The starting design is a nanobody that lies across a helical face and the neighbouring loops of its target, a bacterial NusG-like N-terminal domain-containing protein. All structures and binding effects here are computational predictions, with no experimental measurement behind them.

Target sequence: MDKEWFVIRTKSRQENLAKEHYSRQGFSVYLPVIKKTIRHARRVSDTVRPFFPGYLFLYLAPNERDWTAISSTIGSIGPVHFGDNYPSVPSSIISNLKTLEDDKGHIANLIEYSRLQKGDKIRIMHGELEGLDGIYVELRGEDRAMILLDFLQRRVTATVPLTAIEAG

Starting nanobody: QVQLQESGGGLVQPGGSLRLSCAASGSIFSLSTLGWYRQAPGKQREQVATINIFGKEFYADSVKGRFTISRDNAKNTVYLQMNSLKPEDTAVYYCNAVRFTRAPGAEESWGQGTQVTVSS

Co-folded model of the target and the binder:
């Protein structure tokens, strides 16, 4: 009776398909999604993408389910495991993740910048340095990033708006 | 990755107030959801309050209206203002930080805890 959250790997770009088929089997499924704003030519549109590409979460009692059926679900590769163990995710982590969602169940794109780690590759998408690739160093203040980039055969640091970079 | 140190606990009479502080070390404090949890003897650790990176606050029903969480990113500090304290608030209070990366799950850090005792 002790239900826990487990991480499921899905096939590339098949997270929603796997969610649908797990839901049909009666699993409680959580697929966190993030809103992305796409600007193309003179148009702005919003899309929704998995917050963790290639992953979703199932809430289940591990002694009451056939793990083979979990692995064979359409769109799924199977549960994440280390050896013979399927590690669970604390419910508090799932709850904290859900607090980032808006009233439509979508995580705001701004959160993407909070996931950057030192050493992550980035590309500058607009501004004076548009088109250059760099390495994320740290957050500066609340809305800027310090990055490392190669410019004229020199390693330099720059501080740019978070909205000007995209993780690669 | 974030190291947390609580302070401000102690002995207080019912109806009194305390302010807990949690100082963080590490460059990613502003990227974390911060929280206060508590554990009374013989009980499981329970959530008291959290504040996410957008500044949105969440409270356990047992403390709503009495406790206030806040964060000061410039000082790398999260606070818990506890008013109208009751004996059932007696517990060790823990500071918590959760940061989501691109890997599923989260990076989670805990402080060592500070004792709060409410008795007459």
């Amino acid at each position: 009776m002790d239900k826990e959250w487990f991480v499921i790997r899905t096939k590339s770009r098949q997270e929603n398909l796997a969610k649908e088929h797990y839901s049909r089997q009666g699993f409680s499924v959580y697929l966190p999604v993030i809103k992305k704003t796409i600007r193309h030519a003179r148009r702005v549109s919003d899309t929704v993408r998995p917050f963790f590409p290639g992953y979703l979460f199932l809430y289940l009692a591990p002694n009451e389910r056939d793990w083979t059926a979990i692995s064979s679900t359409i769109g799924s590769i199977g549960p994440v495991h280390f050896g013979d163990n399927y590690p669970s995710v604390p419910s508090s982590i799932i709850s904290n993740l859900k607090t980032l969602e808006d009233d439509k169940g979508h995580i705001a794109n701004l959160i993407e910048y909070s996931r950057l780690q030192k050493g992550d590759k980035i590309r500058i998408m607009h501004g004076e340095l548009e088109g250059l690739d760099g390495i994320y160093v740290e957050l500066r203040g609340e809305d800027r990033a310090m990055i490392l980039l190669d410019f004229l055969q020199r390693r330099v640091t720059a501080t740019v708006p978070l909205t000007a970079i995209e993780a690669g | 990755q974030v190291q947390l140190q609580e302070s401000g606990g102690g002995l207080v009479q019912p109806g009194g107030s305390l302010r807990l502080s949690c100082a963080a070390s590490g460059s990613i404090f502003s990227l974390s959801t911060l929280g206060w949890y508590r554990q009374a003897p013989g009980k499981q650790r329970e959530q008291v309050a959290t504040i996410n990176i957008f500044g949105k606050e969440f409270y356990a029903d047992s403390v709503k209206g009495r406790f206030t969480i806040s964060r000061d990113n410039a000082k790398n500090t999260v606070y818990l203002q506890m008013n109208s304290l009751k004996p059932e608030d007696t517990a060790v209070y823990y500071c918590n930080a959760v940061r989501f990366t691109r890997a599923p799950g989260a990076e989670e850090s805990w402080g060592q805890g500070t004792q709060v005792t409410v008795s007459s």

Numbering runs sequentially along each chain rather than following an antibody scheme. In the binder's CDR3, F100 nestles among the target's F51, I93, N96, L97, L100 and R115, while R102 forms salt bridges with target E112 and D120. CDR2 covers target T99, L100, L110 and I111, and CDR1 reaches target S114 and L139.

Each variant edits the running best, which is initially this design.

## Variant 1

Would T50Y+N52T make the binder better?

Result: Probably not; predicted binding is worse. In CDR2, the larger Y50 reaches target T99. T52 stays against target L100 but lacks the asparagine's hydrogen bond to the T99 backbone. The new ring contact may not repay that loss.

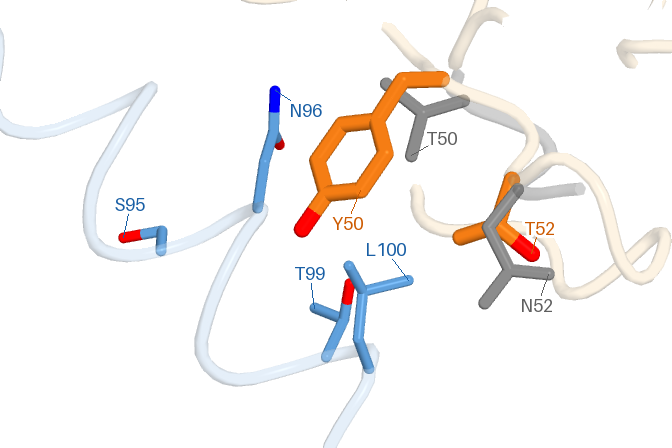
T50Y+N52T beside target S95, N96, T99 and L100, with old side chains gray, new ones orange and target residues blue. Throughout, dashed lines are the polar contacts of just the one model drawn; a bond that most other predictions lack is treated as absent in the text.

## Variant 2

Which direction does binding move with K56R+A106W?

Result: Upward, in the prediction. In CDR2, K56 has no lasting contact, whereas arginine hydrogen-bonds to the backbone of target E101. In CDR3, A106 meets only target I93, while tryptophan also covers F57 and V89, a greasy patch suited to a broad ring. Either edit could be responsible, and both enter the running best.

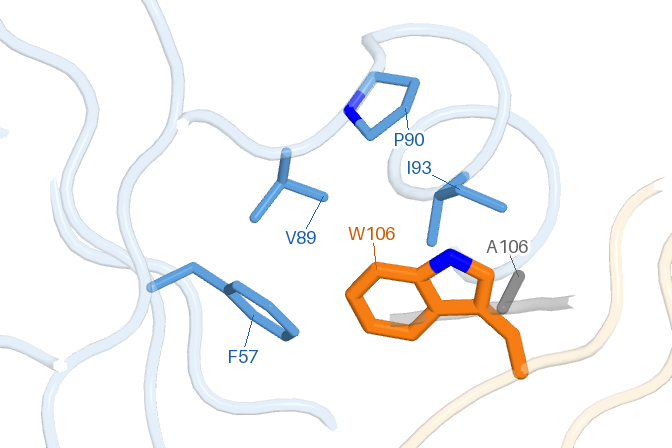
A106W with target F57, V89, P90 and I93.

## Variant 3

Is complex formation favoured or disfavoured by F58W+F100I?

Result: Disfavoured, as computed. W58 in CDR2 loses the phenylalanine's contact with target T99. I100 keeps target F51 and L97 and adds F52, but lets go of I93, N96 and L100. Isoleucine may be too small to span this hydrophobic pocket.

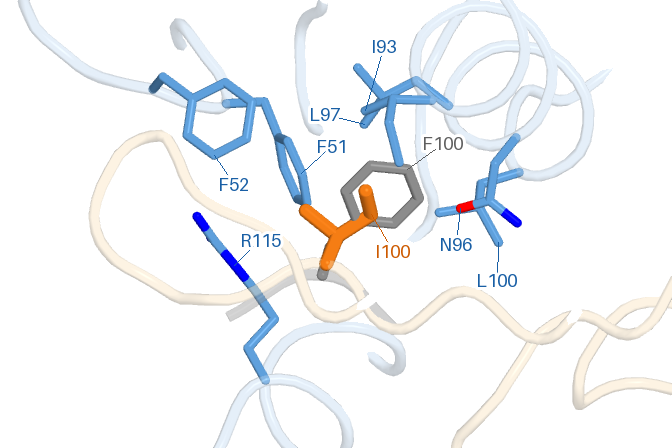
F100I among target F51, F52, I93, N96, L97, L100 and R115.

## Variant 4

What is the expected affinity change for F58H+F100Q?

Result: A large decrease. The variant cannot be placed reliably on the target, so its contacts are unknown. F58 had rested on target T99 and F100 in the pocket, where a polar glutamine would plausibly be costly to bury.

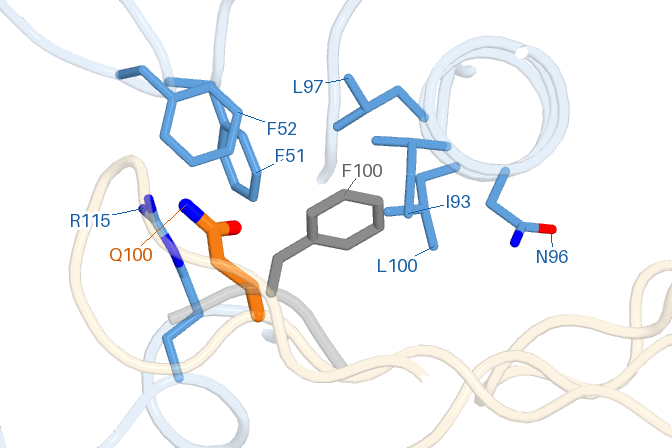
F100Q laid onto the earlier design's pose, near target F51, F52, I93, L97 and L100.

## Variant 5

Does N52S+R102F make the binder stick better to the target?

Result: Yes, it improves predicted binding. S52 gives up the hydrogen bond to target T99 but sits against T99 and L100. F102 trades the salt bridge with target D120 and a backbone bond with R115 for a seat against E112, R115, L116 and A167. Even charged residues have carbon-rich stems on which a ring can rest, which may help here. Binder Y37 and Q44 also gain hydrogen bonds to target N96 and D2. Both edits are carried forward.

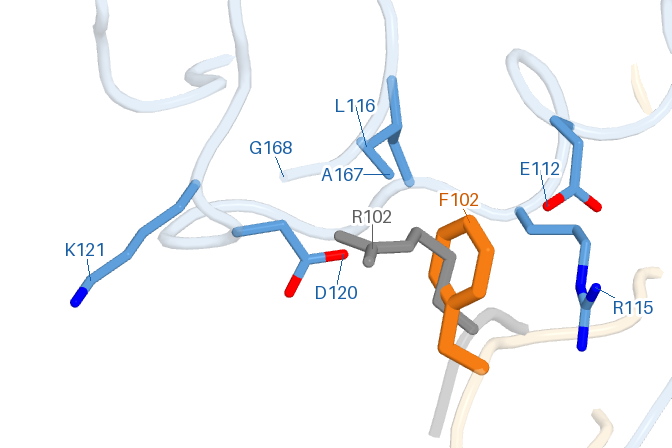
R102F near target E112, R115, L116, D120 and A167.

## Variant 6

Would V98S+F102D+A103L make a better binder?

Result: Probably not; the modelled binding is weaker. In CDR3, S98 hydrogen-bonds to target N96 but loses valine's contact with I93. D102 leaves the site the phenylalanine held, perhaps repelled by the target's acidic E112 and D120. L103, like alanine, only grazes target F52.

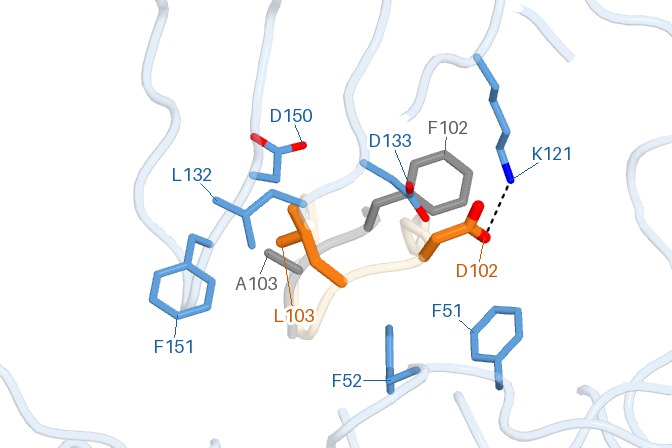
F102D+A103L with target F51, F52, K121, L132, D133, D150 and F151.

## Variant 7

Which way does binding move with F102Q+P104F?

Result: Nowhere; the prediction stays about flat. Q102 gives up target L116 and A167 but hydrogen-bonds to the backbones of E112 and R115. In CDR3, F104 adds target V7 and F57 to the proline's F52 and Y55. Gains and losses may cancel, and the running best stays.

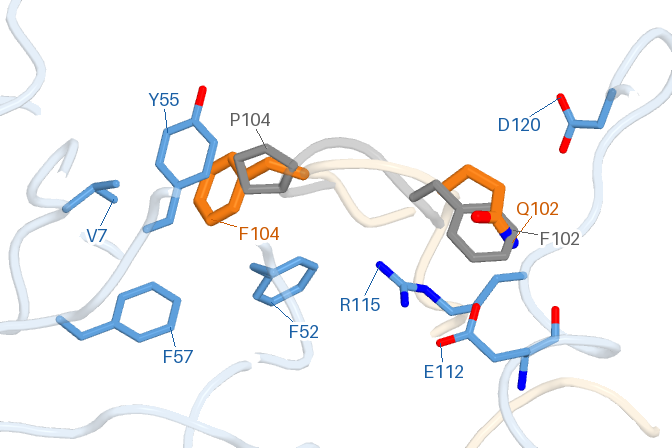
F102Q+P104F near target V7, F52, Y55, F57, E112 and R115.

## Variant 8

Does R56K+P104Y favour or disfavour the complex?

Result: It is predicted to disfavour it strongly. In the running best, R56 lies along target E101 and D102 and forms a salt bridge with D103. Lysine retains only the bond to the E101 backbone, suggesting that arginine's broad charged tip suits this acidic loop better. Y104 also loses the proline's close fit against target F52 and Y55.

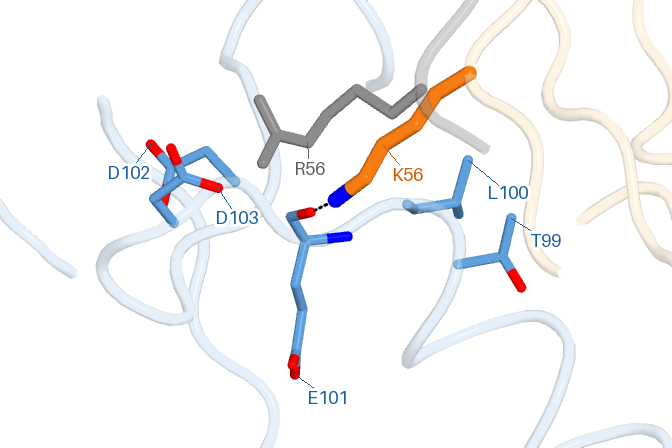
R56K beside the target's T99 to D103 stretch.

## Variant 9

How is affinity expected to change with F54V+F100W?

Result: A large decrease is expected. V54 in CDR2 leaves target A108, L110 and I111 and meets L100 instead. W100 adds target F52 and R115 but loses L100, and binder N96 loses its hydrogen bond to target N96. The bulkier ring may disturb the fit, though its effect is not isolated.

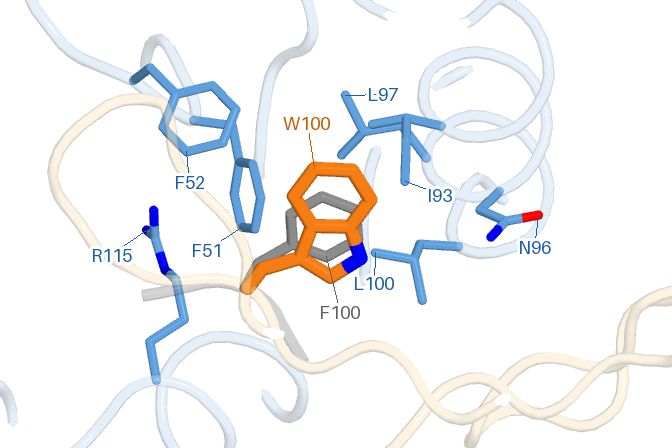
F100W among target F51, F52, I93, N96, L97, L100 and R115.

## Variant 10

Does V98T+W106L tighten the binder's hold?

Result: No, predicted binding is far worse. Threonine is about the size of valine but more polar, and T98 loses target I93 while only brushing N96. L106 keeps target I93 but no longer reaches V89. Both edits thin the cover over this hydrophobic patch, a likely cost.

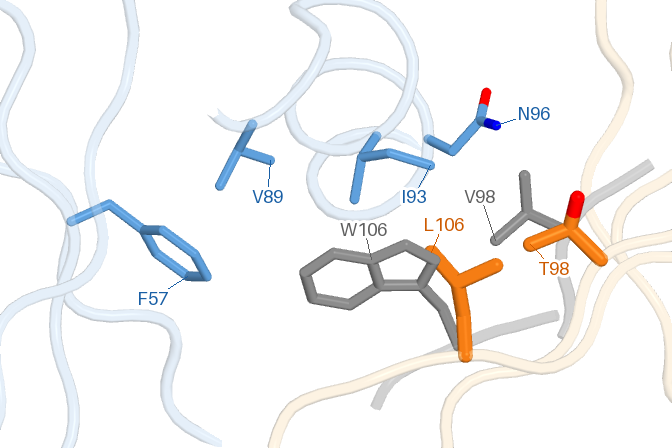
V98T+W106L near target F57, V89, I93 and N96.

## Variant 11

Would S30R+A103G improve the binder?

Result: Probably not; predicted binding looks unchanged. Position 30 in CDR1 skims target L139 and E142 as either residue, and position 103 remains in slight contact with target F52. Both side chains seem peripheral, and neither edit is kept.

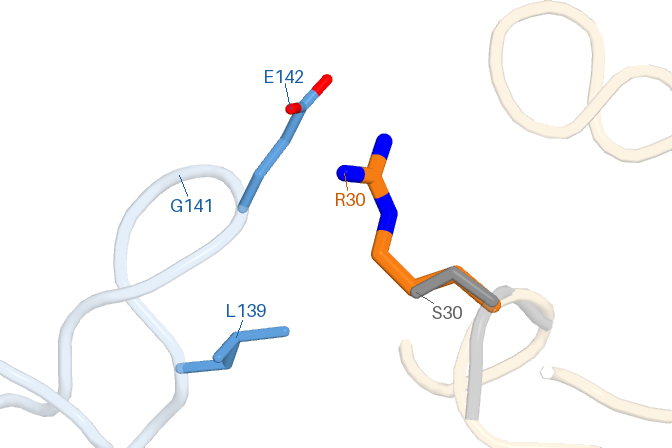
S30R near target L139, G141 and E142.

## Variant 12

In which direction does N96R+F100R move binding?

Result: Sharply downward, by prediction, with no trustworthy binding arrangement. The edits remove the binder's N96, a CDR3 hydrogen-bond partner of target N96, and the ring that fills the pocket. A charged arginine is probably a poor substitute among the target's F51, I93 and L97.

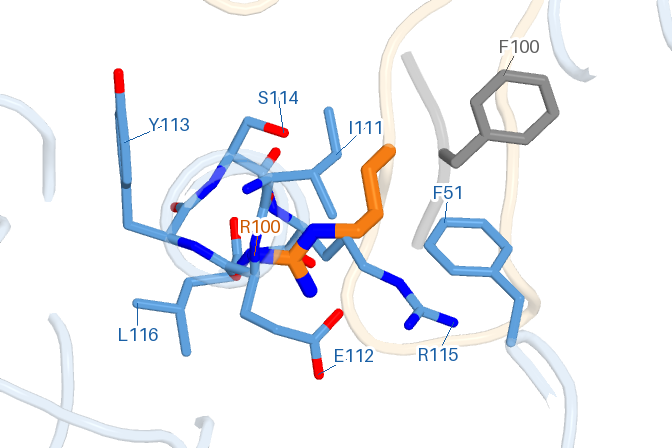
F100R laid onto the earlier design's pose, near target F51 and I111 to L116.

## Variant 13

Is complex formation helped or hindered by V98R+F100P+F102L?

Result: Greatly hindered, as computed. The placement is again too uncertain to read contacts. The original side chains covered target I93, the pocket, and the site by L116 and A167. Proline also restricts the backbone, so CDR3 may lose its shape along with those contacts.

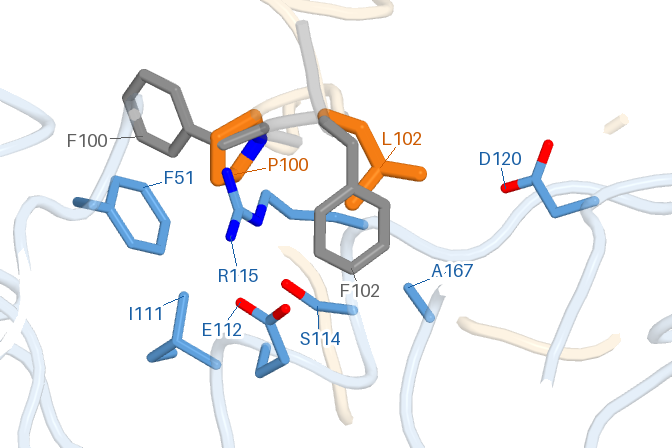
F100P+F102L with target F51, I111, E112, R115, D120 and A167.

## Variant 14

What affinity change is expected for L31M+T50Y?

Result: A decrease. M31 in CDR1 keeps target Y113 and S114 and swaps L139 for L110. Y50 meets target T99, as threonine already does, while binder Y37 and Q44 lose their hydrogen bonds to the target. Both variants carrying Y50 fare worse, hinting that its bulk is unhelpful.

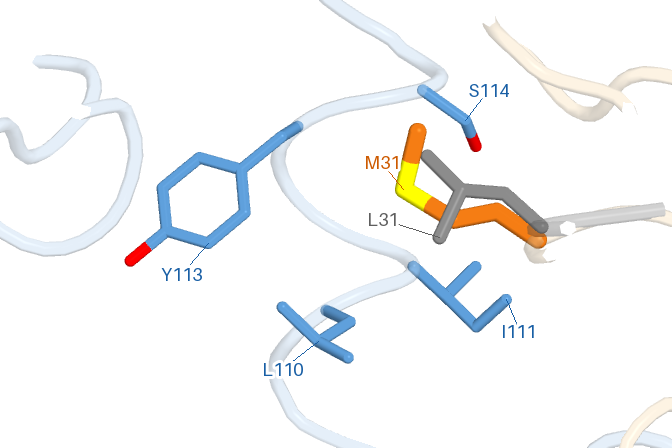
L31M near target L110, I111, Y113 and S114, with the old binder laid onto the new pose.

## Variant 15

Does S52R+F100W make the binder stick better?

Result: No, modelled binding is worse. R52 leaves target T99, hydrogen-bonds to the L100 backbone and reaches I111. W100 keeps the pocket contacts and adds target F52 and R115, although binder L31 and T33 lose target S114 and N96. The contacts do not clearly explain the decline.

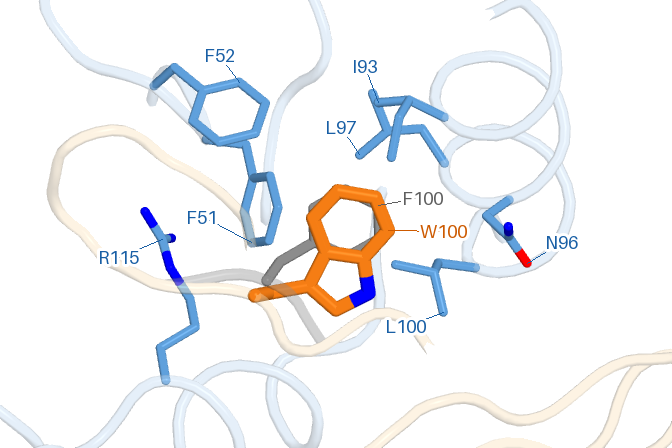
F100W surrounded by target F51, F52, I93, N96, L97, L100 and R115.

## Variant 16

Would R56K+W106G make the binder better?

Result: Probably not; it looks worse in the prediction. Lysine again lacks the salt bridge with target D103, and glycine has no side chain to cover target V89 and I93. The decline is consistent with the earlier gain from introducing R56 and W106 together.

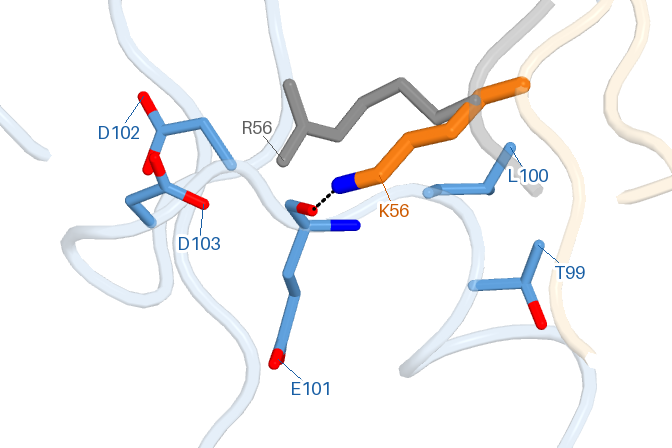
R56K near target T99, L100, E101, D102 and D103.

## Variant 17

Where does binding go with S27D+L34N?

Result: Nowhere; computed binding stays roughly level. In CDR1, D27 loses a faint contact with target L139, and N34 only grazes target N96, as leucine does. Neither position seems to carry much of the interface, and the running best stays.

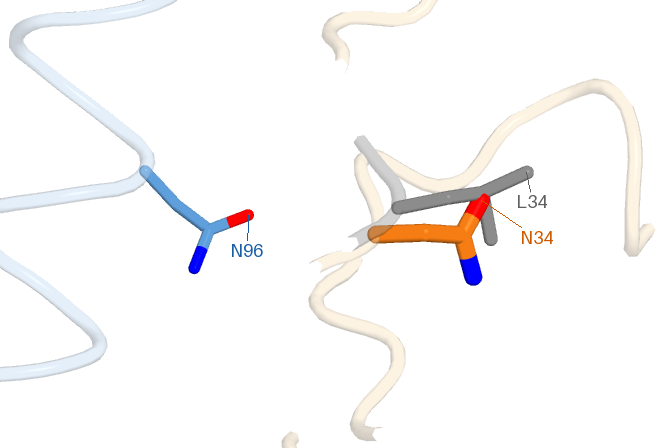
L34N near target N96.

## Variant 18

Is complex formation favoured or disfavoured by T33N+F54S+G105F?

Result: Favoured, according to the prediction. In CDR1, T33 rests against target N96 and T99, whereas asparagine hydrogen-bonds to both the backbone and side chain of N96 and meets L100. In CDR3, F105 lies against the target's aromatic F52 and Y55, where glycine only brushed F52. Binder A103 also gains a backbone bond to target Q117. These gains apparently outweigh S54 giving up target A108, L110 and I111. All three edits are kept.

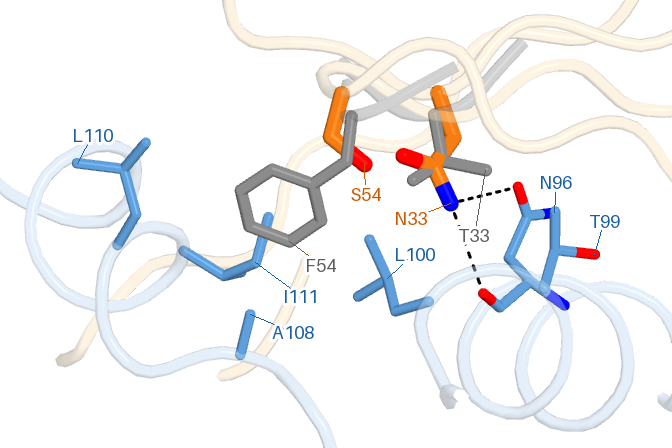
T33N+F54S near target N96, T99, L100, A108, L110 and I111.

## What this target wants

The overall best design carries T33N+N52S+F54S+K56R+R102F+G105F+A106W. Its predicted binding is far better than the start's, and its interface is modelled with confidence.

Final nanobody: QVQLQESGGGLVQPGGSLRLSCAASGSIFSLSNLGWYRQAPGKQREQVATISISGREFYADSVKGRFTISRDNAKNTVYLQMNSLKPEDTAVYYCNAVRFTFAPFWEESWGQGTQVTVSS

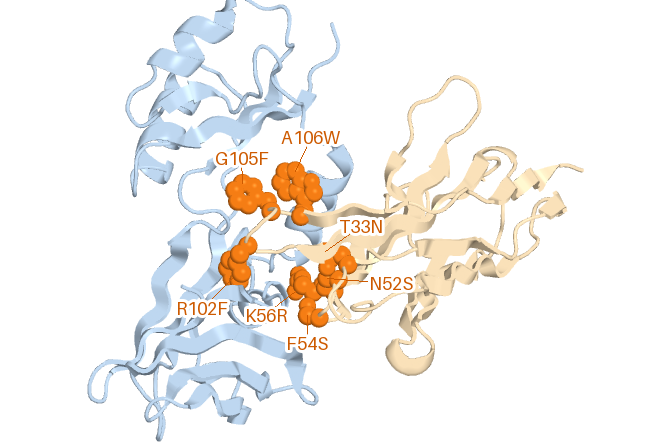
The whole final complex, with the target pale blue, the binder pale orange and side chains that differ from the start as orange spheres.

The predictions favour an aromatic CDR3, though edits always come in groups and individual roles are inferred. Binder F100 fills the pocket of target F51, I93, L97 and L100, and every variant replacing it fares worse. Binder V98, F105 and W106 extend the hydrophobic cover over target F52, Y55, F57, V89 and I93. Binder F102 suits the site by target L116 and A167, although a variant with glutamine there holds level.

Around this core, the predictions favour well-placed polar groups: binder N33 at target N96, R56 at the acidic E101 to D103 loop, and the backbone bonds that R99, T101 and A103 make with the target's S114 to Q117 stretch. A small residue fits binder position 52, and the ring at 54 can be spared in the final combination.

The computed outcomes argue against replacing the binder's F100, shrinking W106, making V98 polar, or placing tyrosine at 50, lysine at 56 or aspartate at 102.